# Designing a minibinder against a Phycisphaerae anti-sigma factor antagonist

Target, an anti-sigma factor antagonist from a Phycisphaerae bacterium (possibly one domain of it): MNLQDYENENGPVKRIEIDGEKATVTLSNDIDMDCSPDVRVALQVLIQRKIPVIHIDLREVPHMDSSGLATLIEALQRIKRYKGKLVLYGLQNRVKSVFEIAKLTDIFEIK

Starting binder, 77 residues: GESLYESLEKLLEDHPELSEIFREGIKKKKFKNPYEIAYYIEREGKKRSKKTGEDPEEIRKIALKFASVIYDYQKDL

The site combines a nonpolar patch on the target (Leu69, Ala70, Ile73, Val98, Ile101, Ala102, Leu104 and Ile107) with a polar stretch around Asp65, Ser66 and Ser67. Met33, Asp34, His63, Glu74, Gln77 and Arg94 also line it. The binder faces this surface mainly with helices 3 and 4.

All structures and effects here are computed, by comparing predicted interfaces, and none is measured. Each step makes one swap in the current lead, the best design up to that point.

## The edge near the target's Glu74 and Gln77

Step 1. Changing the binder's glutamine 74 to methionine seems, in the prediction, to hurt a great deal. Gln74, on helix 4, hydrogen bonds to the target's Gln77, whereas methionine does so only through its backbone. The binder's Tyr35 also shifts, leaving the target's Ala70 and meeting Glu74 and Gln77. An amide probably suits this polar edge better than a greasy side chain, though the shift may share the blame. The swap is dropped.

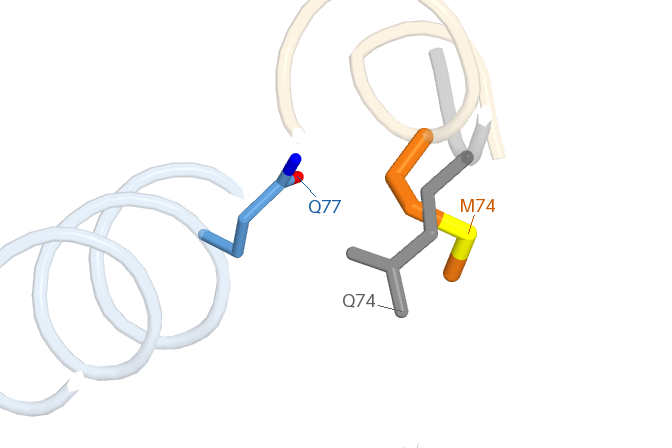
Binder glutamine 74 to methionine beside the target's Gln77, with the old side chain in gray, the new one in orange and target residues in blue. These views use one predicted model apiece and draw its polar contacts as dashes; some don't hold up in repeat predictions, and the text doesn't count them.

Step 2. With tyrosine 35 changed to arginine, the modelled interaction is undermined. On the binder's helix 3, Tyr35 rests against the target's Ala70 and Ile73. Arginine trades these contacts for a salt bridge to the target's Glu74, while coming close to the target's Arg40, another positive charge. The binder's Asn33 also loses its hydrogen bond to that glutamate. The salt bridge apparently cannot repay the lost nonpolar contact and the repulsion, and Tyr35 stays.

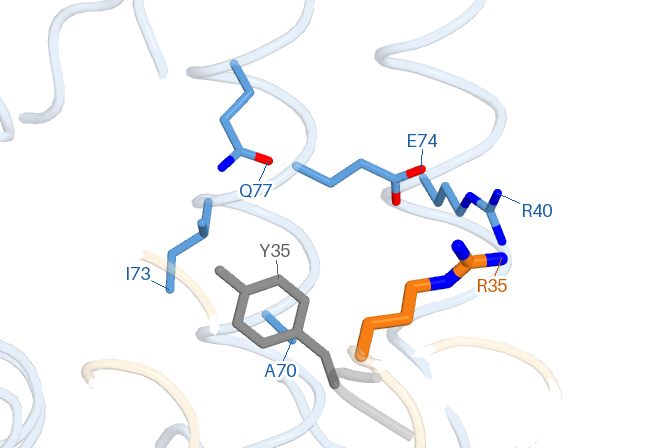
Binder tyrosine 35 to arginine, with the target's Arg40, Ala70, Ile73, Glu74 and Gln77.

## Helix 3 and the target's Met33, Asp65 and Ser66

Step 3. Predicted affinity after changing glutamate 42 to alanine turns out far lower. The binder's Glu42 lies against the target's Asp65, despite their shared charge, and hydrogen bonds to both the side chain and the backbone of Ser66. Alanine removes the like-charge pairing but cannot make these bonds, and the binder can no longer be placed reliably. This suggests that the bonds anchor helix 3, and Glu42 is kept.

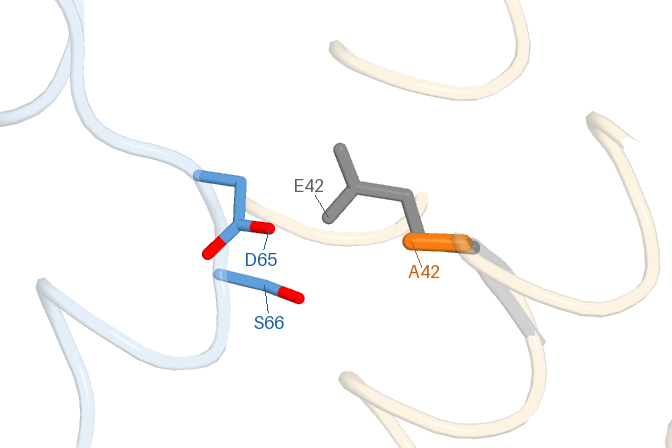
Binder glutamate 42 to alanine, laid onto the earlier design's pose, with the target's Asp65 and Ser66.

Step 4. Swapping tyrosine 39 to tryptophan lowers the binder's predicted affinity. Tyr39 touches the target's Ser67, and the larger ring keeps that contact while also reaching the target's Met33. Elsewhere, the hydrogen bond from the binder's Asn33 to the target's Glu74 disappears. The wider reach may come at the cost of a poorer fit, and the swap is set aside.

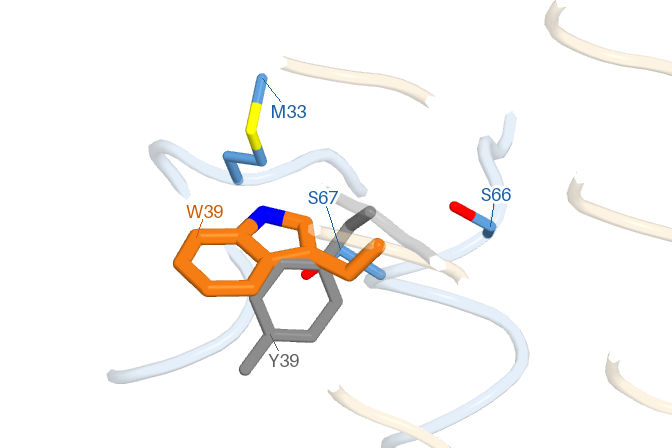
Binder tyrosine 39 to tryptophan, with the target's Met33, Ser66 and Ser67.

Step 5. Carrying arginine 43 to aspartate, the binder forms a predicted interaction much weaker than that of the current lead. The long Arg43 side chain lies along the target's Met33, while aspartate finds no lasting partner. The bond from the binder's Gln74 to the target's Gln77 is lost too. Aspartate is probably too short, and its charge unwelcome near the target's Asp34. Arg43 remains.

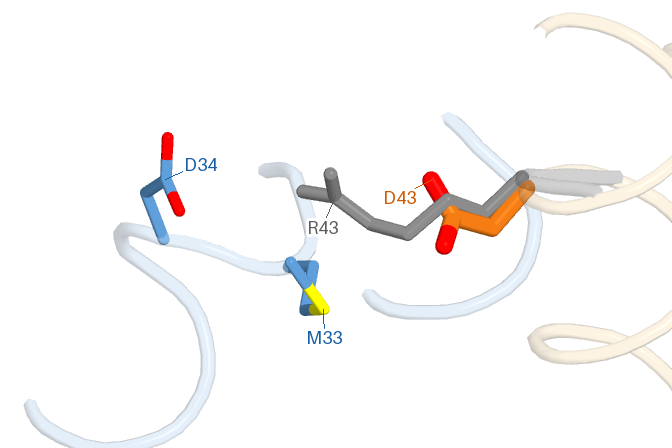
Binder arginine 43 to aspartate, with the target's Met33 and Asp34.

## Helix 1, behind the interface

Step 6. The change of serine 7 to lysine is predicted to help. Neither residue makes consistent contact with the target, so the contacts do not explain the gain. Lysine generally favors a helix more than serine does, which could steady the binder's fold, but that is conjecture. The Lys7 design becomes the current lead.

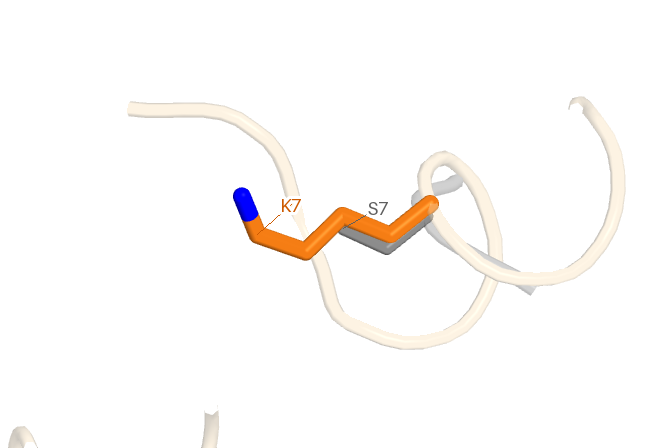
Binder serine 7 to lysine, with no target residue close enough to be drawn.

## The face over the target's Ser66 and Ser67

Step 7. Due to the swap of tyrosine 39 to phenylalanine, the modelled interaction is severely undermined. In the current lead, the binder's Tyr39 touches the target's Met33, Ser66, Ser67 and Ala70. Phenylalanine holds on to Met33 and Ser67 but loses the others. Since tryptophan also falls short, an aromatic ring alone seems insufficient. Tyrosine's hydroxyl may suit this partly polar surface, although no hydrogen bond from it is seen. Tyr39 stays.

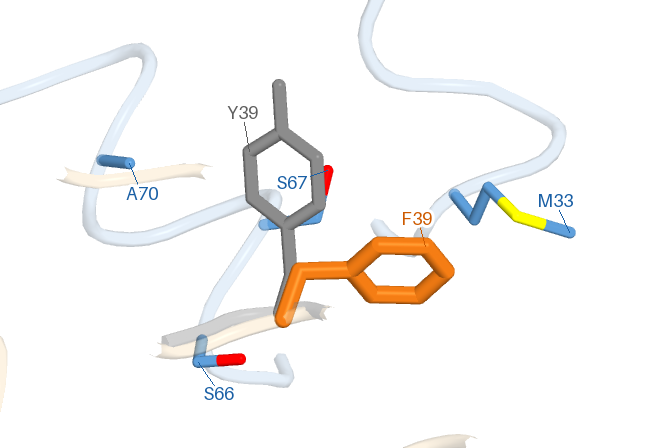
Binder tyrosine 39 to phenylalanine, with the target's Met33, Ser66, Ser67 and Ala70.

Step 8. Computed affinity following the swap of glutamate 42 to arginine turns out far lower. A positive charge might seem a natural partner for the target's Asp65, yet, as with alanine, no dependable binding arrangement emerges. Neither replacement can accept hydrogen bonds through its side chain as glutamate does. The bonds to the target's Ser66 therefore appear to matter more than the charge next door, and Glu42 is retained.

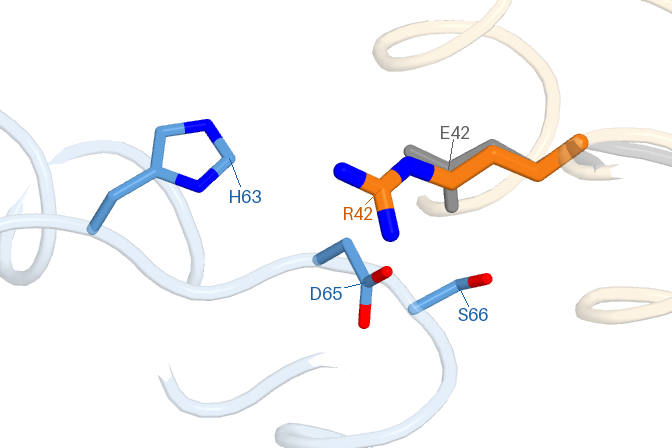
Binder glutamate 42 to arginine, laid onto the earlier design's pose, with the target's His63, Asp65 and Ser66.

## Helix 4 beside the target's Leu69

Step 9. Changing alanine 67 to serine sharply lowers the binder's predicted affinity. The binder's Ala67 only grazes the target's Leu69 and Ile73. Serine makes fuller contact with Leu69, but brings a hydroxyl into nonpolar surroundings. Burying a polar group without a partner is costly, which may explain the loss. The swap is discarded.

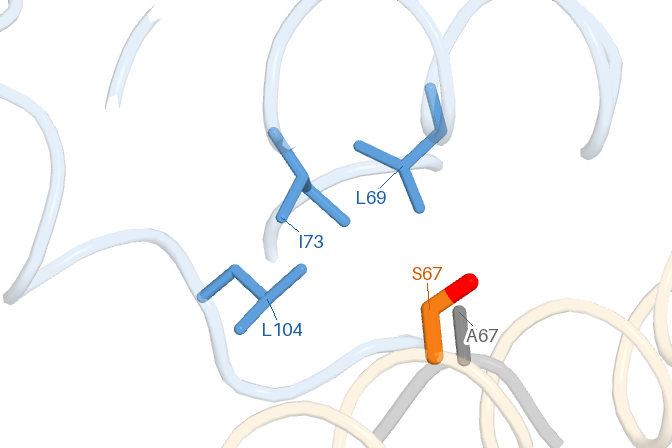
Binder alanine 67 to serine, with the target's Leu69, Ile73 and Leu104.

Step 10. With alanine 67 changed to valine, the binder forms a predicted interaction stronger than that of the current lead. Valine turns alanine's glancing contact into a snug fit against the target's Leu69, and it reaches Ser66 as well. Serine also meets Leu69, so the benefit likely comes from filling the space with nonpolar atoms. Val67 joins Lys7 in the current lead.

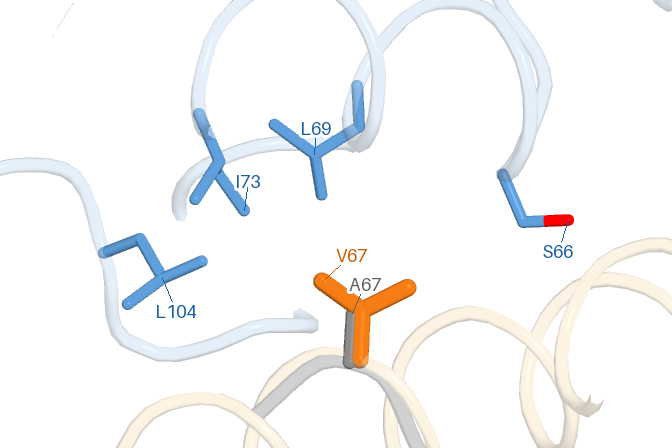
Binder alanine 67 to valine, with the target's Ser66, Leu69, Ile73 and Leu104.

## Helices 3 and 4 around the target's Ser66 and Ile101

Step 11. The swap of alanine 38 to glutamine seems to hurt badly in the model. Ala38, on helix 3, just brushes the target's Ser66, and glutamine presses against it. The binder's Glu42 then loses its contact with the target's Asp65 and its bond to the Ser66 backbone, while Tyr39 leaves the target's Ser67. New contacts, from the binder's Tyr35 to Gln77 and Val67 to Ala70, do not compensate. The added bulk probably displaces helix 3, and Ala38 stays.

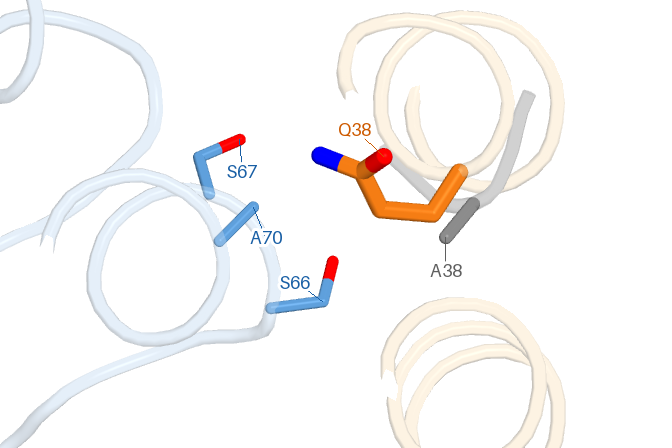
Binder alanine 38 to glutamine, with the target's Ser66, Ser67 and Ala70.

Step 12. Due to the change of alanine 38 to threonine, the predicted interaction is undermined, though less than with glutamine. Threonine skims the target's Ser66 just as alanine does, so the contacts offer no clear cause. Its branched side chain may be awkward in a tight space, or less comfortable in a helix. It is not carried forward.

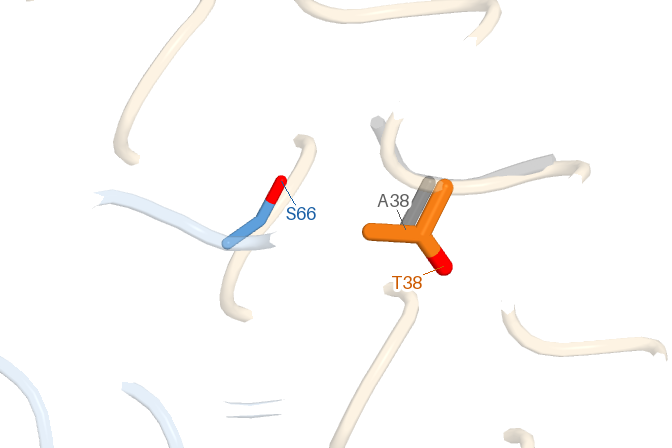
Binder alanine 38 to threonine, with the target's Ser66.

Step 13. Expected affinity after swapping leucine 64 to arginine turns out far lower. The binder's Leu64, on helix 4, nestles among the target's Ser66, Val98 and Ile101. With arginine, the prediction cannot settle on where the binder sits. A long, charged side chain likely cannot be buried in this mostly nonpolar spot, and Leu64 is kept.

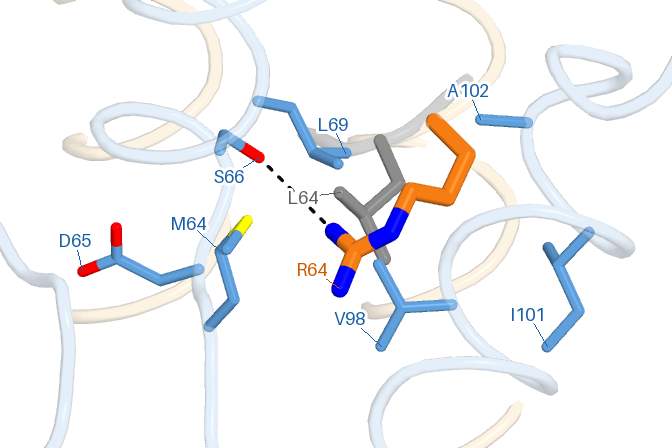
Binder leucine 64 to arginine, with target residues including Ser66, Leu69, Val98, Ile101 and Ala102.

Step 14. Introducing lysine 65 to methionine lowers the binder's predicted affinity. The binder's Lys65 makes only slight contact with the target's Ile101, while methionine settles against it. That looks like a good nonpolar match, so the contacts leave the loss unexplained. This peripheral position may simply prefer a side chain at ease in water. Lys65 remains.

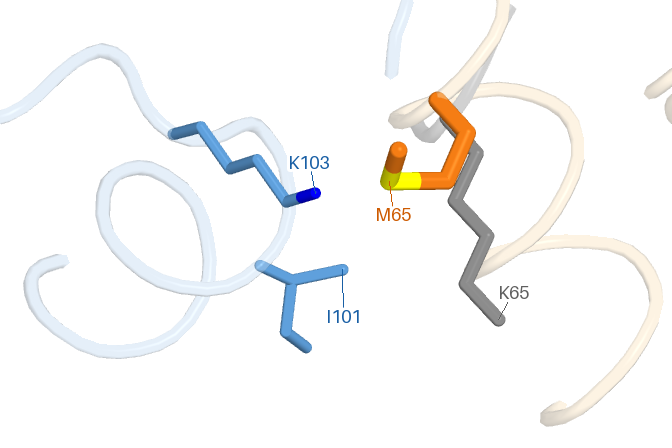
Binder lysine 65 to methionine, with the target's Ile101 and Lys103.

Step 15. Carrying alanine 38 to leucine, the binder forms a modelled interaction much weaker than that of the current lead. Like glutamine, leucine pushes up against the target's Ser66, and the binder's Glu42 again loses its bond to that residue's backbone. The salt bridge from the binder's Glu57 to the target's Arg94 also breaks, although the binder's Arg60 no longer sits near that like charge. Polar and nonpolar replacements both lose here, which points to size as the problem. Ala38 stays.

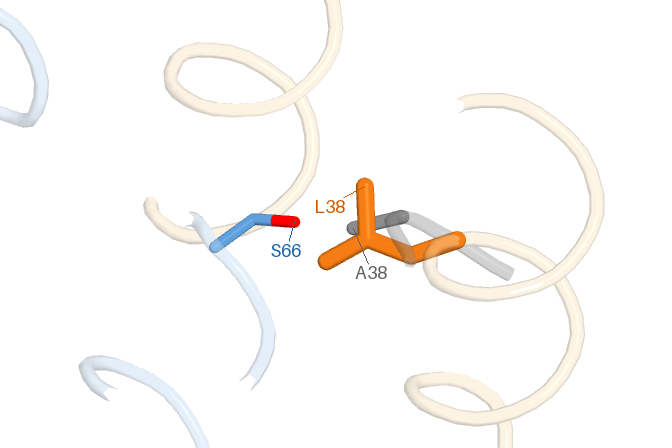
Binder alanine 38 to leucine, with the target's Ser66.

## The start of helix 4

Step 16. The change of lysine 61 to alanine seems to do essentially nothing to predicted binding. The binder's Lys61 leans on the target's Ile101, which alanine scarcely reaches. Meanwhile, the binder's Arg60 gains a hydrogen bond to the backbone of the target's Met64. Either the lysine contact is worth little or the new bond offsets its loss. The current lead keeps Lys61.

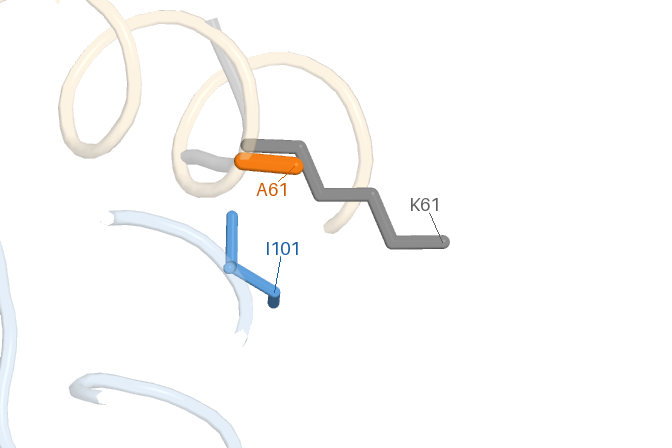
Binder lysine 61 to alanine, with the target's Ile101.

Step 17. With arginine 60 changed to histidine, the predicted interaction is reinforced. The binder's Arg60 touches the target's His63 but lies close to the target's positively charged Arg94. Histidine, shorter and mostly neutral, keeps the His63 contact without that like-charge pairing. Relief of repulsion is the likely reason for the gain, and His60 enters the current lead.

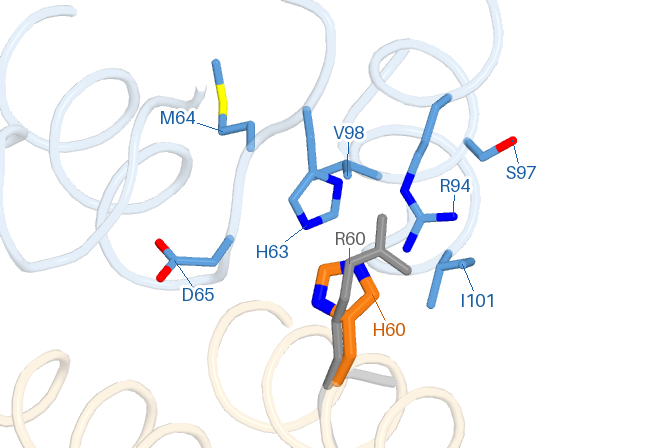
Binder arginine 60 to histidine, with target residues including His63, Met64, Asp65 and Arg94.

## The resulting design

The best design overall combines serine 7 to lysine, alanine 67 to valine and arginine 60 to histidine. It is predicted to bind far better than the starting binder, and its interface is modelled with confidence.

Final binder: GESLYEKLEKLLEDHPELSEIFREGIKKKKFKNPYEIAYYIEREGKKRSKKTGEDPEEIHKIALKFVSVIYDYQKDL

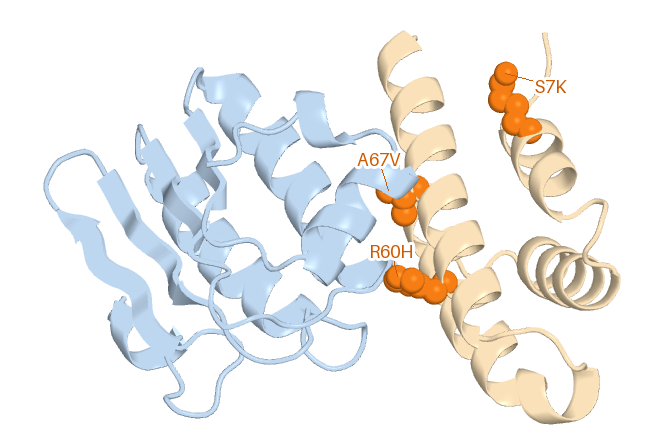
The whole final complex, with the target in pale blue, the binder in pale orange and the side chains that differ from the start as orange spheres.

## What this target wants

On the binder's helix 3, the predictions favor glutamate at 42, hydrogen bonded to the target's Ser66, with a small alanine at 38 leaving it room. They favor tyrosine at 35, over the target's Ala70 and Ile73, and tyrosine over the other rings tried at 39. Arginine suits position 43, where in the final model it touches the target's Met33 and forms a salt bridge with Asp34.

On helix 4, they favor nonpolar side chains in the middle: leucine at 64 against the target's Val98 and Ile101, and valine at 67 against Leu69. The rim prefers polar residues, with histidine at 60, lysine at 65 and glutamine at 74, while 61 tolerates alanine. The binder's Glu57 (paired with the target's Arg94), Ser68 (bonded to the backbone of Ala102) and Tyr71 (against Ile73, Leu104 and Ile107) also contribute contacts, but are untested. Away from the interface, lysine is favored over serine at 7.

The predictions argue against added bulk at binder position 38, charge at 64, a hydroxyl at 67, an acid at 43, and positive charge near the target's Arg40 or Arg94. They also argue against giving up Glu42's hydrogen bonds, even to remove a like-charge pair.